# Mutations at the interface of a minibinder with an NAD(P)-binding domain

A valine on a β strand of the target, a bacterial NAD(P)-binding domain-containing protein, meets its binder in two ways: its backbone pairs with a binder strand, and its side chain lies among aromatic rings. All structures and outcomes here are computed predictions, untested by experiment.

Target sequence: MTRIGFIGLGNMGGPMAANLARAGHRVQVFDLVAESLIRAIEAGCIAAGDAREAVSGCELVISMLPAGE

Starting minibinder, 83 residues: MSEEEKKLKKRIEERKKLQEKYKKIFIKLGYKALEVPSDEGPLYIYSKIKNKKERIKKHKEILKIPSKVWEENGVKYEVNFNQ

Modelled complex:
Amino acid sequence: MTRIGFIGLGNMGGPMAANLARAGHRVQVFDLVAESLIRAIEAGCIAAGDAREAVSGCELVISMLPAGE
Amino acid sequence: MSEEEKKLKKRIEERKKLQEKYKKIFIKLGYKALEVPSDEGPLYIYSKIKNKKERIKKHKEILKIPSKVWEENGVKYEVNFNQ
Repeated sequence: MTRIGFIGLGNMGGPMAANLARAGHRVQVFDLVAESLIRAIEAGCIAAGDAREAVSGCELVISMLPAGE
Repeated sequence: MSEEEKKLKKRIEERKKLQEKYKKIFIKLGYKALEVPSDEGPLYIYSKIKNKKERIKKHKEILKIPSKVWEENGVKYEVNFNQ
């Protein structure tokens, strides 16, 4: 179990965070889009109110750029 | 451009802005950043592990990125979604 902060729950980020939670990691997440946060919570992630909260106590932080660059 | 496309572009722009903001914040908090190119754009991985080899090993193990990509420079991801 690793404490992971995950920022950016778009097309790639959302599924990645969900997979990490399903693997048994403690995944704290943040995204500006409430719909993305709800889906992450349903997958077992812990929603944070901002990015600093999401990374609080985390050993690893992942930040995904939006698709379509 | 459809309303859906406008919403997507707005979300992309907001996330790009936040990415730069978060990069500055996380580096200030003591994280070491690893920028890894991908087909979808750069992925940023932050860890407080100072040794780069150990950071790559931990990132590879957790993200299940193929060892070949890491061994070739640690800069090319094939990010696997659960599909």

That valine is target V61. In the starting design, Y44 and Y46 on the binder's second strand form backbone hydrogen bonds with target S63 and V61. The binder's first helix sets Y22 and F26 against a hydrophobic patch around target I7, while its second helix covers target L20 and L60. Every mutation is in the binder, and each variant is made from and compared with the baseline, the best design up to that point.

## The loop at position 40 and the second helix

Following E40->R, the target is predicted to be bound far better than by the starting design. The glutamate in this binder loop rests against target M12, whereas arginine only brushes target M12, M64, P66 and E69. Elsewhere, binder L43 reaches target I62, and binder K58 hydrogen-bonds to target T2 and replaces binder I45 and H59 against target L60. A positive charge plausibly suits the neighborhood of target E69 better than a negative one. This variant becomes the baseline.

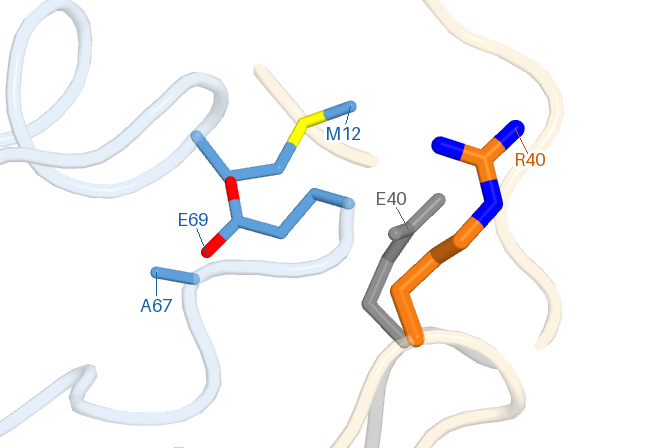
E40->R, with the old side chain in gray, the new one in orange, and target M12, A67 and E69 in blue. Throughout, dashed lines are the polar contacts of just the one model drawn; the text follows the consensus of the predictions, so the two can differ.

The modelled interaction between the target and the P66->A variant is essentially unaffected. In the second helix, proline touches target M16 and L20, and alanine keeps only M16. New contacts from binder I62 to target I4 and H25, and from binder I65 to target A23, may offset that loss. The mutation is not kept.

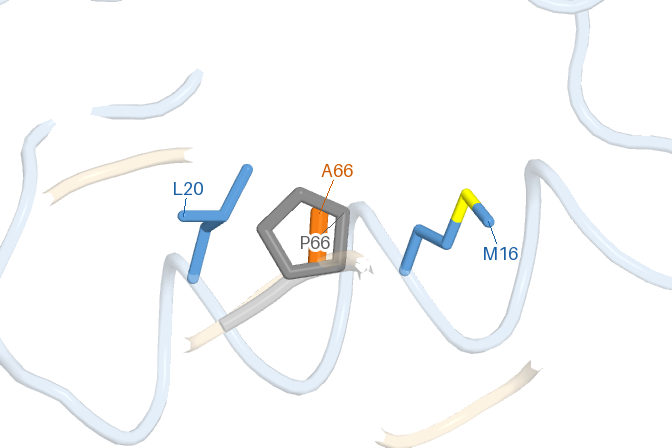
P66->A beside target M16 and L20.

Under R40->Y, predicted binding to the target is far worse. Tyrosine finds no lasting partner in place of arginine's light contacts, while binder L43 loses target M16 and binder K58 loses target L60. The neutral, more rigid side chain appears to be a poor substitute in this loop, and R40 stays.

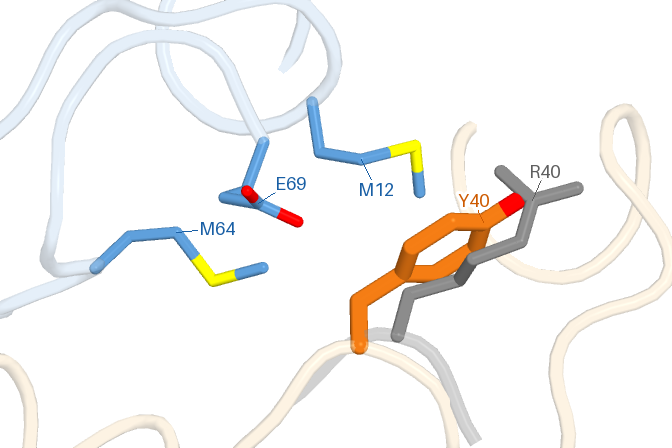
R40->Y with target M12, M64 and E69.

The I62->M variant is expected to bind far more weakly than the baseline. Isoleucine in the second helix lies against target L60, and methionine extends that reach to target T2, I4 and H25. However, binder K58 loses its hydrogen bond to target T2, and binder L43 leaves target M16 and I62. The longer side chain may gain its contacts at the expense of more useful ones.

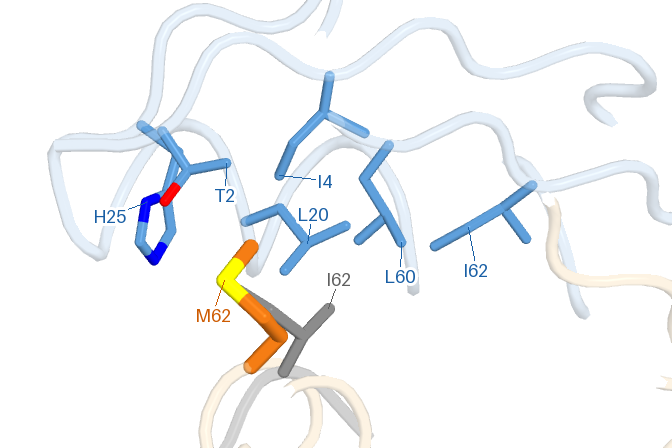
Binder I62->M among target T2, I4, L20, H25, L60 and I62.

## The paired strand and its surroundings

Following Y46->F, the target is predicted to be bound far less well than by the baseline. Phenylalanine preserves both the backbone pairing and the side-chain packing with target V61. Only the hydroxyl is removed, and the contacts do not explain why that costs so much.

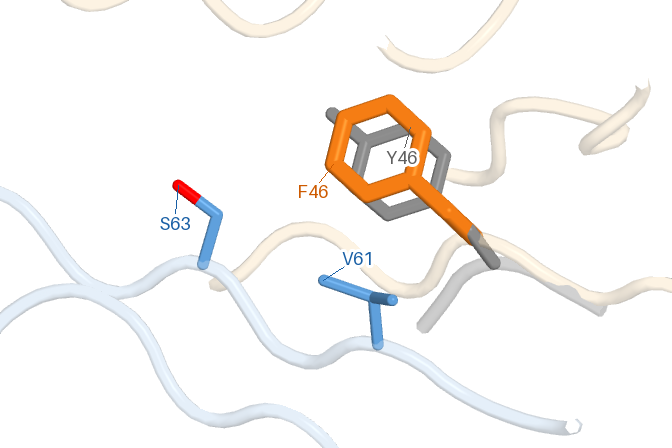
Y46->F next to target V61 and S63.

The computed interaction between the target and the I45->W + K58->Y variant suffers greatly. On the strand, tryptophan presses against target I62, which isoleucine only grazes. In the second helix, tyrosine keeps lysine's contact with target L60 but not its hydrogen bond to target T2, and binder L43 comes away from target M16 and I62. Either the added bulk or the lost polar contact could be responsible.

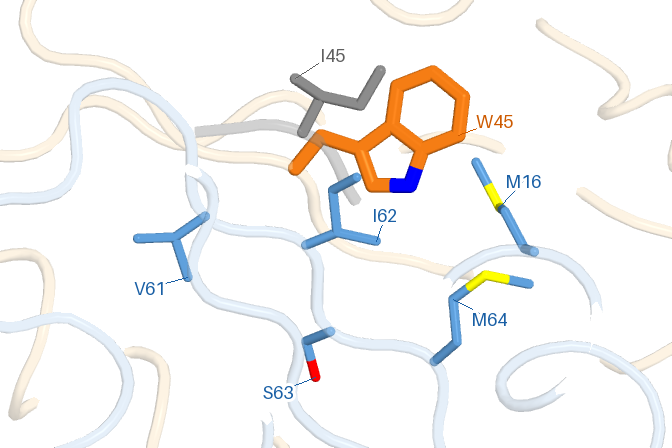
I45->W with target M16 and target residues V61 through M64.

Under R40->E + I62->E, modelled binding is far worse. Binder E40 hydrogen-bonds to target N11 and the backbone of target M12, while binder E62 trades packing against target L60 for a hydrogen bond to target T2. Binder K58 loses both target T2 and L60. The new hydrogen bonds apparently do not repay the combined cost of reversing the loop's charge and putting a carboxylate in a hydrophobic position.

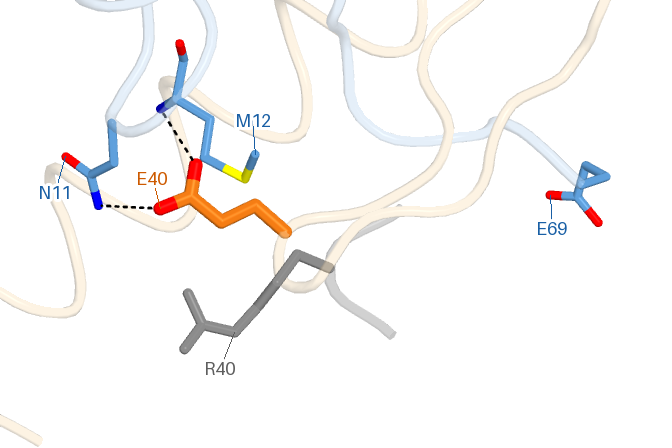
R40->E near target N11, M12 and E69.

The R40->L variant is predicted to bind far more weakly than the baseline. Leucine settles against target M12 more firmly than arginine does, but binder L43 loses target M16 and I62, and binder K58 loses target L60. Together with the glutamate and tyrosine results, this suggests that contact with target M12 is not the main benefit of arginine.

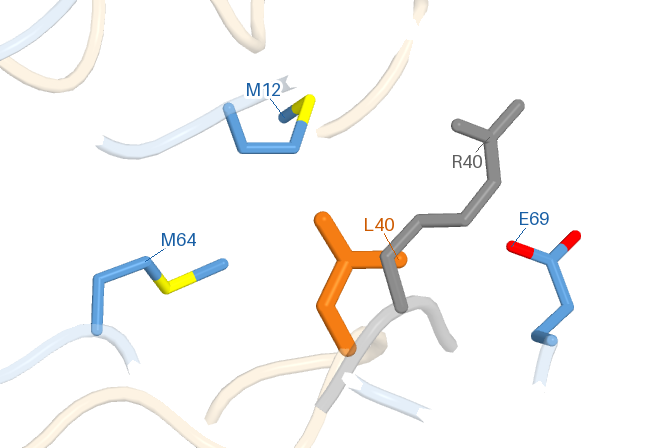
R40->L with target M12, M64 and E69.

Following R40->Y + P66->L, the target is expected to be bound about as well as by the baseline. Tyrosine now rests on target M12, and leucine adds target I62 to proline's contacts with target M16 and L20. Binder Q19 gains hydrogen bonds to the backbone of target M64 and L65. Since R40->Y alone fares far worse, leucine appears to compensate, perhaps through fuller packing and a backbone better suited to a helix. The baseline still carries only E40->R.

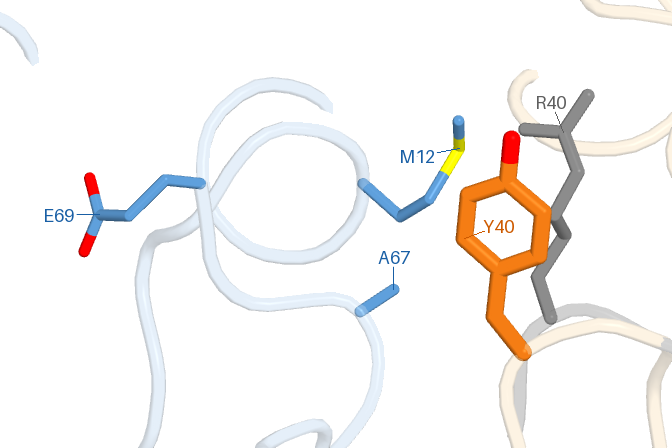
R40->Y with target M12, A67 and E69.

## Around target M64 and L65

The predicted interaction between the target and the Q19->Y + W70->Y variant suffers badly. In the first helix, Y19 stays against target L65 but lacks glutamine's hydrogen bond to target S63. In the second, Y70 makes no persistent contact where tryptophan covers target M12, M16 and M64. The binder shifts on the target, and its P42 comes to lie against target L65. Either loss could account for the result.

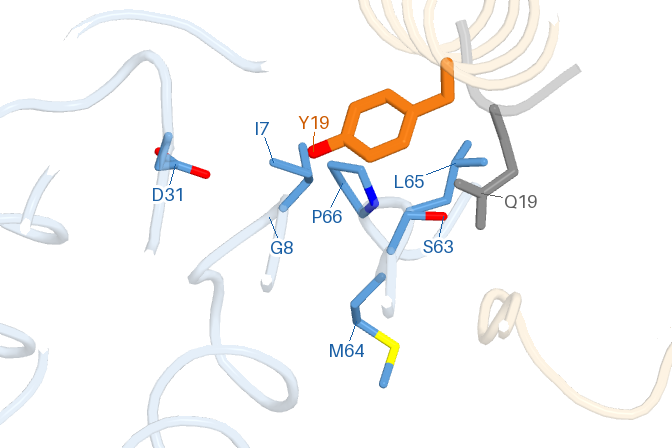
Q19->Y among target I7, G8, D31 and S63 through P66.

Under L18->I + G41->I, computed binding is far worse. Leucine in the first helix sits against target L65, which the β-branched isoleucine hardly reaches. In the loop, I41 merely skims target M12 and M64, offering little more than glycine. Binder Q19 also loses target L65, and binder L43 loses target M16 and I62. Looser helix packing and a stiffer loop are both possible causes.

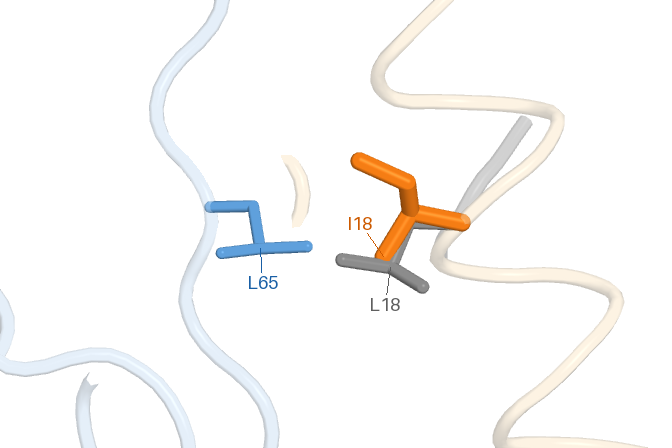
L18->I beside target L65.

The P42->D variant is modelled as binding far more weakly than the baseline. Proline on the binder strand has only glancing contacts, whereas aspartate lies against target M64 and forms a backbone hydrogen bond with target L65. Meanwhile, binder W70 loses target M64, and binder L43 loses target M16 and I62. Extending the strand pairing seems not to make up for this disturbed hydrophobic packing.

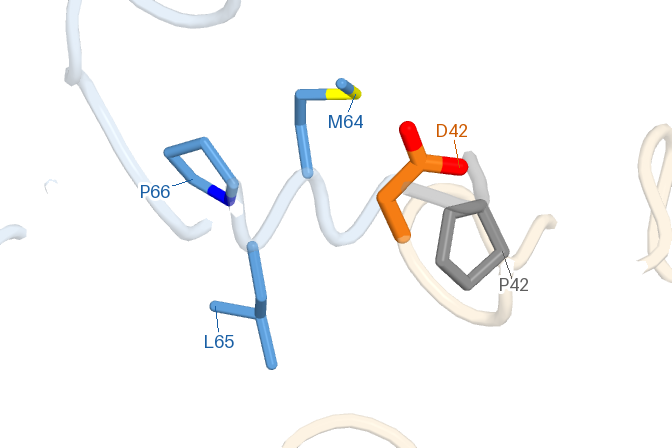
P42->D alongside target M64, L65 and P66.

## The helices on either side of the paired strand

Following F26->D + Y46->L, the target is predicted to be bound far less well than by the baseline. In the baseline, F26 of the first helix covers target I7, V55 and V61, and binder Y46 also lies on target V61. The variant cannot be placed reliably on the target, so its contacts are unknown. Removing both rings and adding a charge probably undermines this hydrophobic patch.

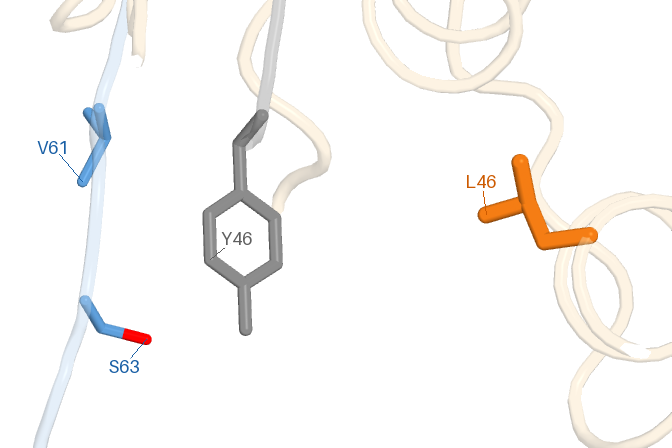
Y46->L near target V61 and S63, with the variant superimposed on the baseline's pose.

The modelled interaction between the target and the F26->L + I45->L variant suffers heavily. Binder L26 keeps target V55 and V61 but falls short of target I7, while binder L45 firms up a marginal contact with target I62. Binder K58 loses its hydrogen bond to target T2, and binder I65 leaves target N19 and L20. Shape appears to matter as well as hydrophobicity, although neither mutation is tested alone.

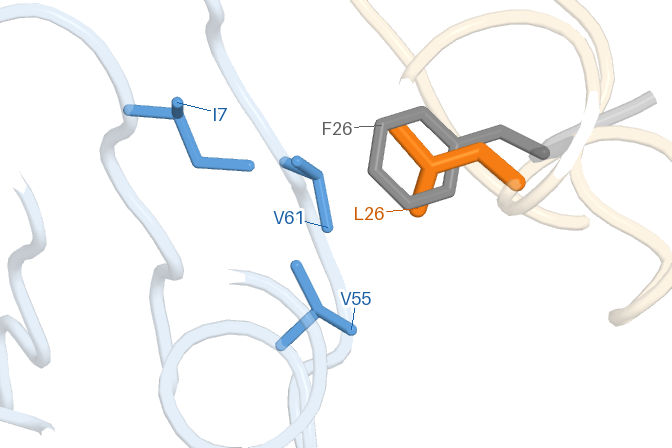
F26->L with target I7, V55 and V61.

Under R15->I, predicted binding is far worse. Arginine in the first helix only brushes target L65, P66 and A67, and isoleucine makes closer contact with the first two. The contacts therefore do not explain the decline. One possibility is that the positive charge is useful near the acidic target residues D31 and E69.

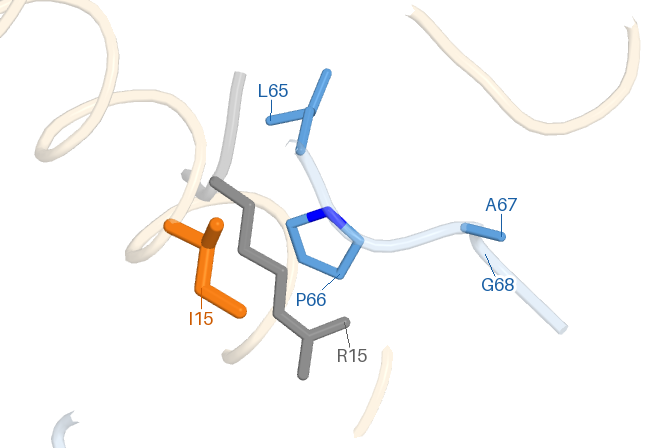
R15->I beside target L65, P66, A67 and G68.

The P66->L + W70->F variant is predicted to bind more strongly than the baseline. In the second helix, leucine again adds target I62 to the contacts with target M16 and L20, and phenylalanine retains tryptophan's partners, target M12, M16 and M64. Binder Q19 gains hydrogen bonds to the backbone of target M64 and L65, though binder Y31 loses its bond to the backbone of target C58 and binder L43 leaves target I62. The nonpolar pair plausibly fits this methionine-rich surface better, but the share of each mutation is unresolved. Both enter the baseline.

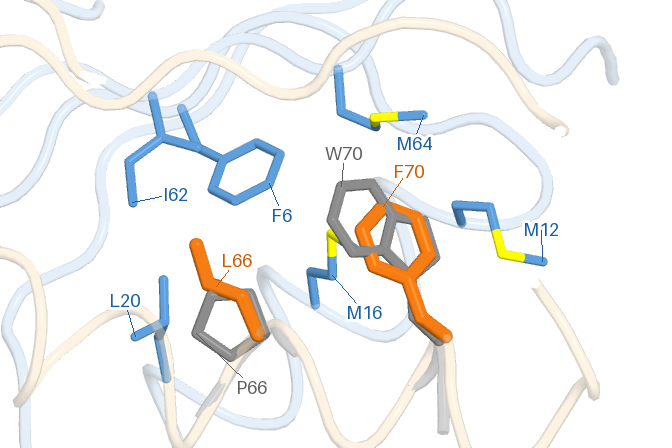
P66->L + W70->F among target F6, M12, M16, L20, I62 and M64.

Following Y46->H, the target is expected to be bound far less well than by the new baseline. Histidine keeps the backbone pairing and packing with target V61. In the first helix, binder R15 gains target P66, but binder K16, L18 and Q19 lose their packing against target P66, L65 and S63, respectively. The smaller, more polar ring may subtly alter how the binder sits, though its own contacts offer no explanation. Y46 stays.

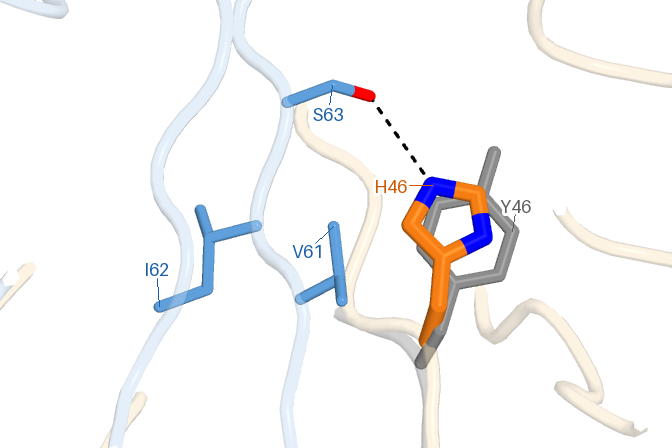
Y46->H next to target V61, I62 and S63.

## The interface as a whole

The best design is E40->R + P66->L + W70->F. It is predicted to bind far better than the starting design, and its interface is modelled with confidence.

Final sequence: MSEEEKKLKKRIEERKKLQEKYKKIFIKLGYKALEVPSDRGPLYIYSKIKNKKERIKKHKEILKILSKVFEENGVKYEVNFNQ

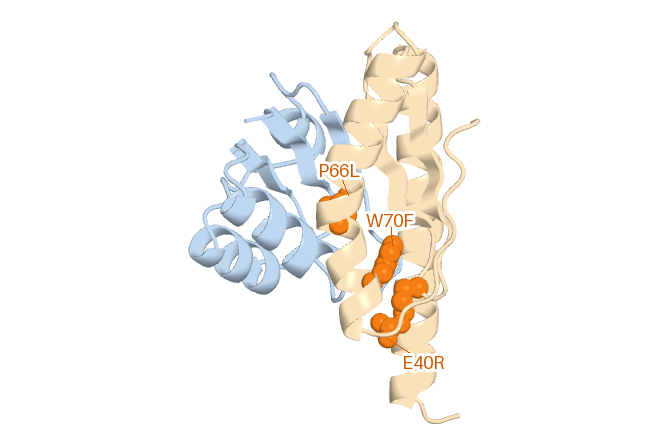
The final complex, with the target in pale blue, the binder in pale orange and the side chains that differ from the start as orange spheres.

The predictions favor a binder that pairs a strand with target V61 and S63, through Y46 and Y44, and covers the hydrophobic surfaces on both sides. On one side, they favor tyrosine at binder position 46 over phenylalanine or histidine, with aromatic Y22 and F26 over target I7, although F26 is varied only in double mutants. On the other, they favor nonpolar binder L43, L66 and F70 against target M12, M16, L20, I62 and M64, and isoleucine at binder position 62 against target L60.

At the edges, the favored side chains are polar or positive. Binder Q19 hydrogen-bonds to target S63 and the adjoining backbone, and binder K58 to target T2. Arginine is preferred at binder positions 15 and 40, and in the final model R15 forms salt bridges with target D31 and E69.

The predictions generally disfavor removing either arginine, placing acidic residues against the hydrophobic surfaces, and gaining a local contact while loosening binder L43 or K58. A mutation is best judged across the whole interface, since a side chain that touches more of this target often belongs to a design with weaker predicted binding.